Student: The target is an FG-GAP repeat protein from Acidobacteriota, possibly just one domain: MNIKRMLFLMACLLLGVPTWGGHTLTAQEQKVLQNWLAHHPEYRIATDEDCDCADDIRQMKAGWDGAWKPVPDYHPYTATGDFNGDGVEDFAVVVIERSKQENNFALVVFNGPFKSETASPAFMQSGLDLKYQGLFYGPPRPKPYRLLLGRFESDSGVVLIPHGRGYKLSD
The starting antibody Fv has these heavy (HC) and light (LC) chains: VH: EVQLQQSGAELVKPGASVKLSCKASGYTFTDYSMHWVKQRPGRGLEWIGRIKTDDDLIKYNEKFKSKATLTVDKPSSTAYMQLSSLTSEDSAVYYCARTATPDVPGLGYWGQGTTLTVSS VL: QAVVTQESALTTSPGETVTLTCRSSTGNLGLVPGVNWVQEKPDHLFTGLIGGTDIRFPGVPARFSGSLIGNKAALTITGAQTEDEAIYFCALILIPRYVFGGGTKLTVL
Numbering runs sequentially along each chain. Where is the site?

Tutor: The HC sits against the target's helix around Q59 and the loop carrying D65 and A67. The LC meets the target's W64, W68, P140, R141 and the acidic loop from E153 to D155. Nothing here is measured in a lab: the structures are predicted, and each outcome reflects a computed interface score.

Student: The first candidate has LC L to G at position 94 and LC Y to D at position 98. What happens?

Tutor: L94 lies against the target's E153, S154 and D155, while Y98 has no steady contact. This scores far below the starting design, with no reliable pose. Removing leucine's bulk or adding charge could be responsible.

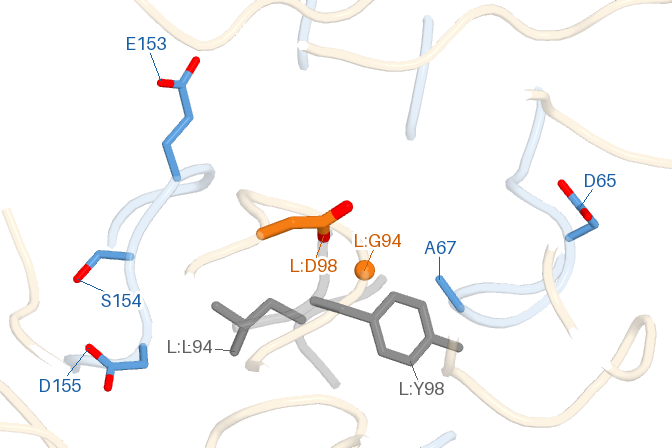
LC L94G and Y98D near target E153, S154 and D155, with old side chains gray, new ones orange and target residues blue. Here and below, any dashes link polar atoms that lie close in one sampled model; the discussion ignores those that don't recur across predictions.

Student: How about HC T to E at position 99 with LC L to F at position 31?

Tutor: T99 touches the target's D65; L31 touches its L148 and G157, with a backbone hydrogen bond to R141. The pair scores below the working design, still the original. F31 keeps those contacts and adds D155 and V159, but E99 puts negative charge beside D65, a likely repulsion.

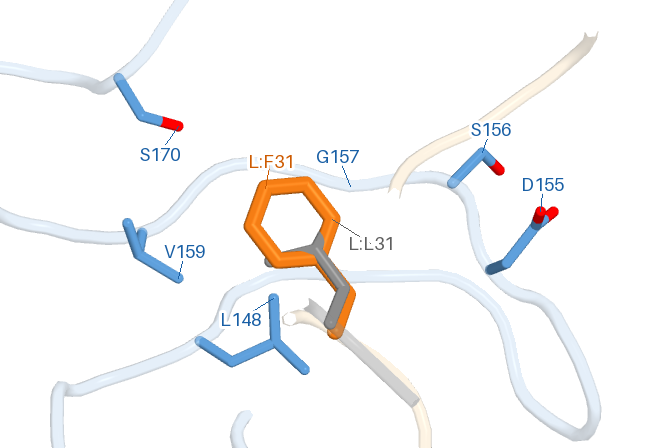
LC L31F with target L148, D155, G157 and V159.

Student: And LC G to Y at position 30 alone?

Tutor: G30 has no steady contact, and the candidate scores below the working design. The ring only grazes the target's R141 and V159, while HC hydrogen bonds to target Q59 disappear. It may disturb the fit for little return.

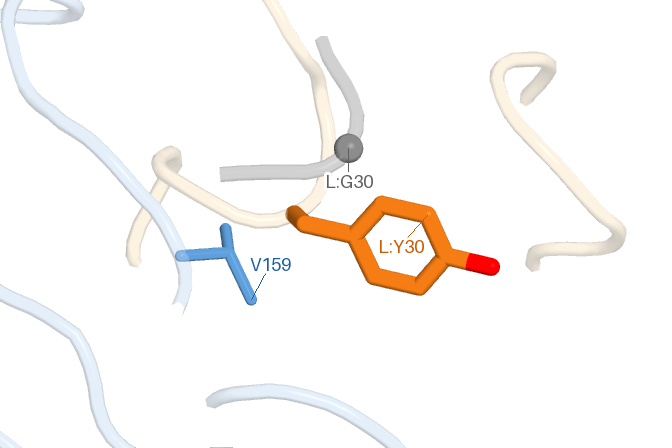
LC G30Y beside target V159.

Student: What about HC P to Y at position 102 with LC G to F at position 27?

Tutor: P102 shares a backbone hydrogen bond with the target's A67, and G27 just brushes its D155. The result falls far below the working design, without a dependable pose. Proline and glycine both shape loops, so either loss could matter.

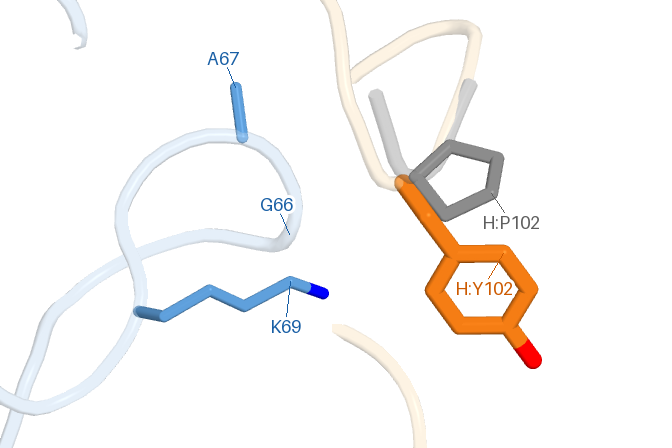
HC P102Y laid onto the earlier pose, near target G66, A67 and K69.

Student: Suppose HC L to F at position 57 comes with LC G to I at position 27?

Tutor: L57 rests on the target's R58 and Q59, and G27 is barely at D155. This scores far below the working design, with no trustworthy pose. Both replacements of G27 fare badly, suggesting it needs to stay small or flexible, though neither is tested alone.

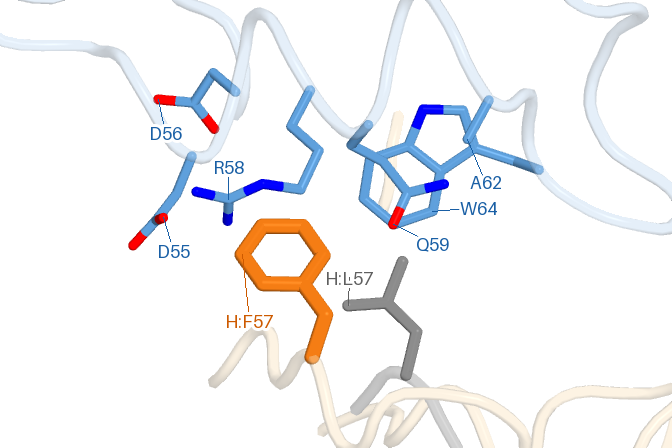
HC L57F near target R58, Q59 and A62.

Student: Then HC L to Y at position 57 with LC L to I at position 94?

Tutor: L57 covers the target's R58 and Q59, and L94 its E153 to D155. Together they score below the working design. I94 keeps its partners, but Y57 loses R58, and HC I58 loses its backbone bond to Q59. Leucine may fit the helix better.

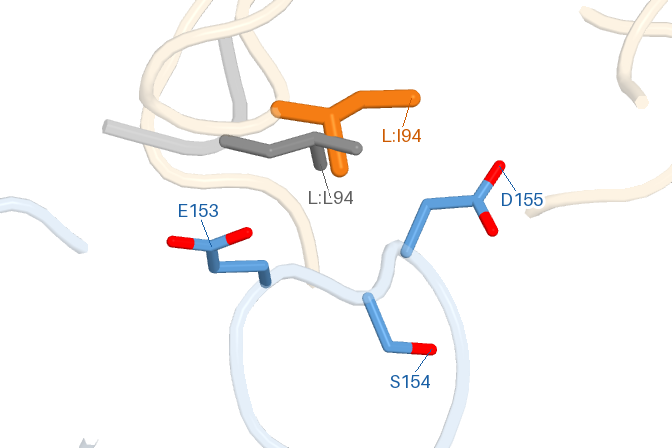
LC L94I with target E153, S154 and D155.

Student: What of LC P to L at position 33 and LC P to L at position 96?

Tutor: P33 touches the target's P140, and P96 its W64 and E153. This scores far above the working design and replaces it. The pose shifts: L33 adds target W68, while L96 contacts D56, Q59, W64 and F152. HC H35, W47 and K59 also close around W64. Unlike proline, leucine has a backbone NH, which may explain L96's new backbone hydrogen bond with F152. Still, the mutations share the credit.

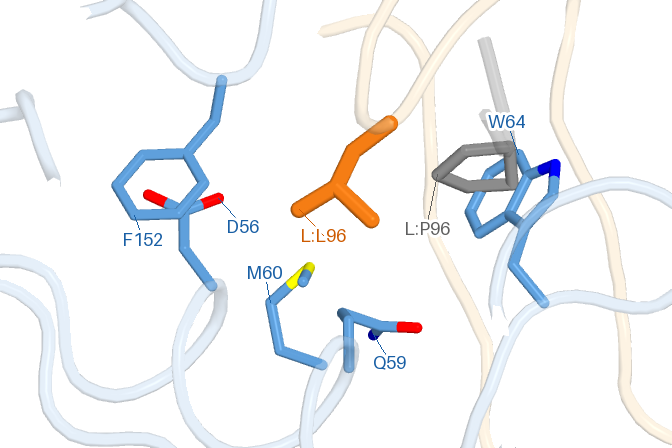
LC P96L, with the old binder laid onto the new pose, among target D56, Q59, M60, W64 and F152.

Student: From there, HC D to V at position 55 with LC I to W at position 95?

Tutor: HC D55 has no steady contact. I95 touches the target's W68, F136 and F152, and its backbone bonds to W68. The score lands far below the working design. V55 still makes no steady contact; W95 adds M60 and P140 but loses the bond. Tryptophan may overfill this hydrophobic pocket.

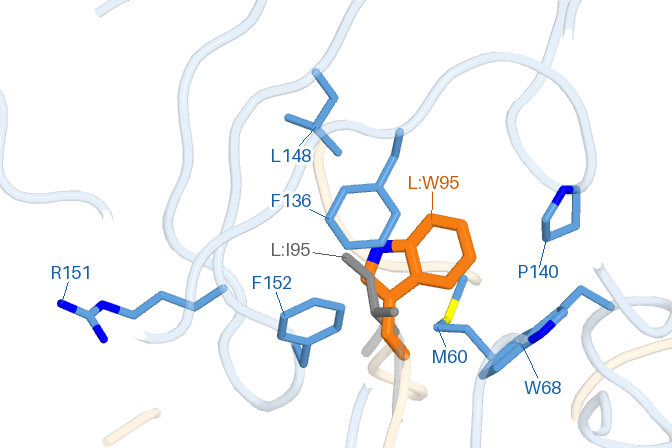
LC I95W among target M60, W68, F136, P140 and F152.

Student: And HC L to Q at position 57 with LC V to S at position 32?

Tutor: L57 lies on the target's R58 and Q59, and V32's backbone bonds to its R141. This candidate scores below the working design. S32 keeps that bond, and Q57 hydrogen-bonds to Q59 but leaves R58. LC L96 also loses its bond with F152. The new polar contact apparently cannot compensate.

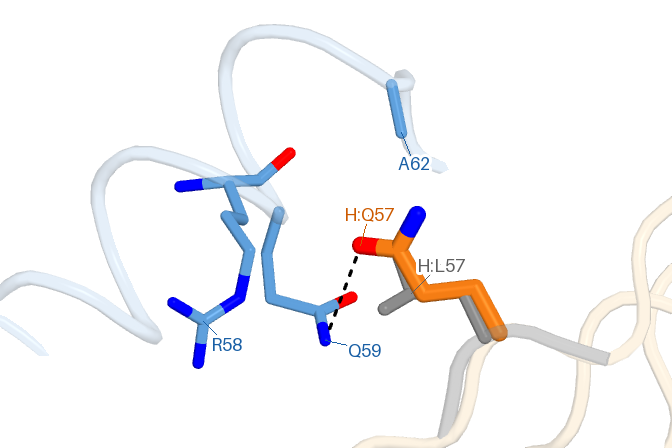
HC L57Q beside target R58, Q59 and A62.

Student: How does HC T to D at position 99 fare with LC L to M at position 96?

Tutor: T99 now hydrogen-bonds to the target's D65, and L96 contacts its D56, Q59, W64 and F152. The pair comes in below the working design. D99 has no steady contact, and M96 trades W64 and F152 for M60 and E153. Either an acid facing D65 or lost aromatic packing could explain it.

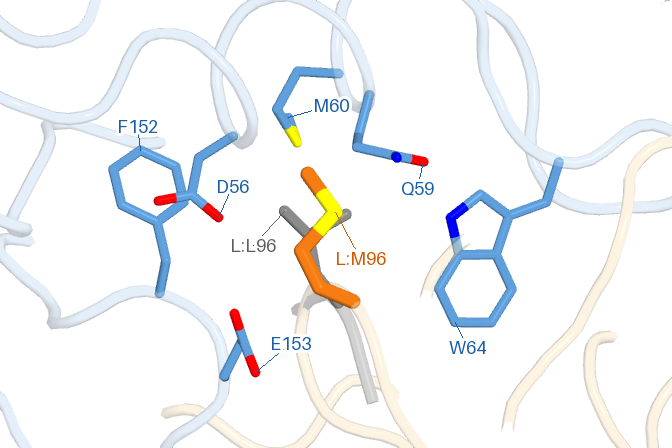
LC L96M among target Q59, M60, W64, F152 and E153.

Student: What about LC G to Y at position 30 on this background?

Tutor: Here G30's backbone bonds to the target's R141. The mutation scores above the working design and is kept. Y30 retains that bond and settles against target G157, V159 and S170, while the backbones of LC L29 and Y30 now bond with D155. The shifted pose probably gives the ring a resting place it lacked earlier.

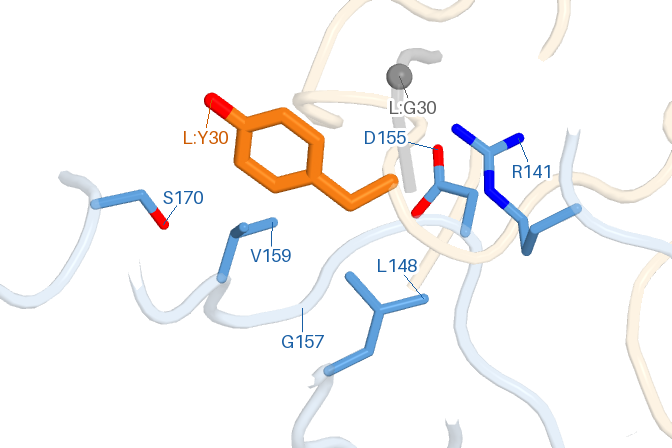
LC G30Y with target R141, D155, G157, V159 and S170.

Student: And LC V to Y at position 32?

Tutor: V32 touches the target's D155 and bonds through its backbone to R141. Tyrosine scores below the working design. It gains a hydrogen bond to D155 but loses the one to R141, and LC N28 loses contacts with target S156 and G157. The ring may displace the LC loop.

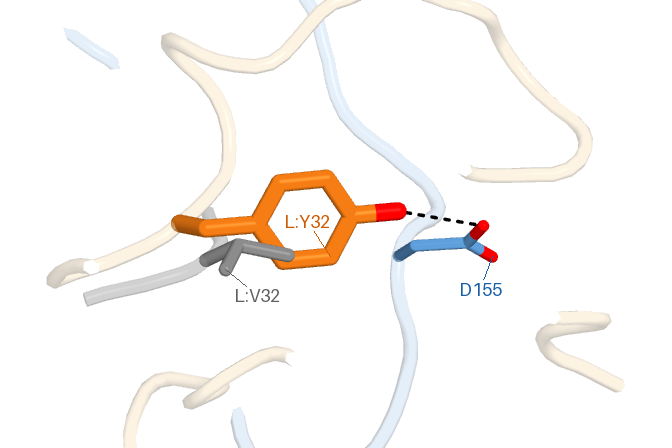
LC V32Y beside target D155.

Student: What about LC L to W at position 29 with LC I to V at position 95?

Tutor: L29 rests on the target's D155, sharing a backbone bond. I95 touches its W20, M60, W68 and F136, with a backbone bond to W68. Scoring above the working design, this pair takes its place. W29 adds a side-chain hydrogen bond to D155. V95 gives up W20 and the W68 bond but reaches F152. The added bond or an easier pocket fit could account for the gain.

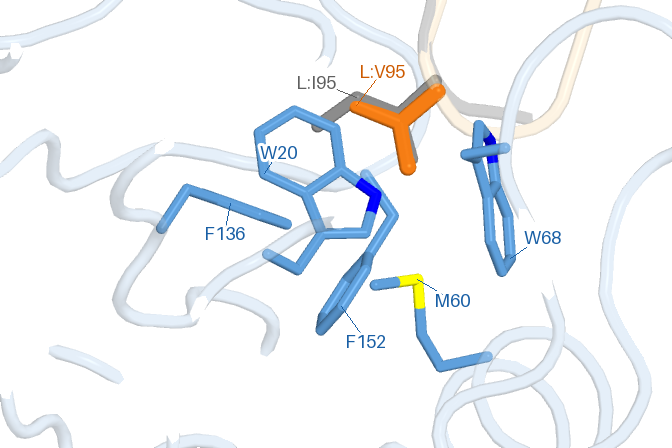
LC I95V among target W20, M60, W68, F136 and F152.

Student: And HC I to M at position 58?

Tutor: I58's backbone bonds to the target's Q59. Methionine scores about level with the working design, so isoleucine stays. The bond survives, plausibly because it doesn't involve the side chain.

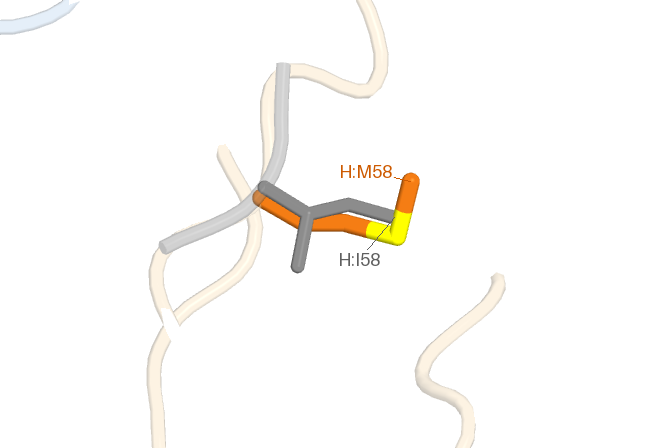
HC I58M, with no target residue close enough to draw.

Student: Which design is best overall?

Tutor: The one with LC W29, Y30, L33, V95 and L96. It scores far above the start, with a confidently predicted interface: VH: EVQLQQSGAELVKPGASVKLSCKASGYTFTDYSMHWVKQRPGRGLEWIGRIKTDDDLIKYNEKFKSKATLTVDKPSSTAYMQLSSLTSEDSAVYYCARTATPDVPGLGYWGQGTTLTVSS VL: QAVVTQESALTTSPGETVTLTCRSSTGNWYLVLGVNWVQEKPDHLFTGLIGGTDIRFPGVPARFSGSLIGNKAALTITGAQTEDEAIYFCALILVLRYVFGGGTKLTVL

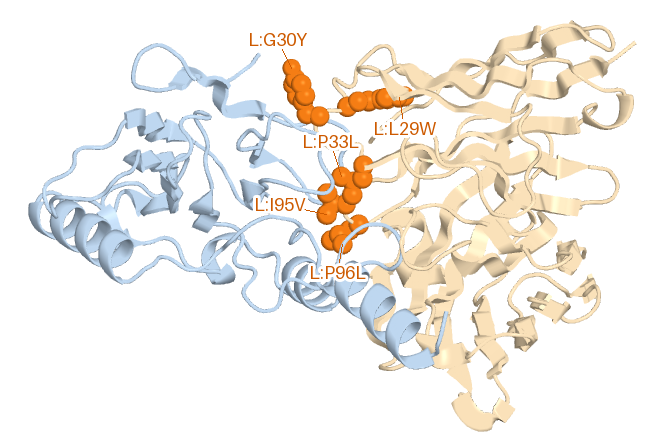
The final complex, with the target pale blue, the binder pale orange and side chains that differ from the start as orange spheres.

Student: So what does this target want?

Tutor: The predictions favor moderately sized aliphatic residues on its hydrophobic patch: LC L96 against W64 and F152, LC V95 among M60, W68 and F136, and LC L33 at P140. They favor an LC loop whose backbone bonds to the target's R141 and D155, with tryptophan at 29, valine at 32 and, once the leucines at 33 and 96 are present, tyrosine at 30. On the HC, they favor keeping L57 and R50 at target Q59, neutral T99 at target D65, and positive K59 against target D55, D56 and E153.

They disfavor tyrosine at LC 32. Less certainly, since these mutations come paired, they argue against acids at HC 99, tryptophan at LC 95, bulk at LC 27, and replacing LC L94 or HC P102.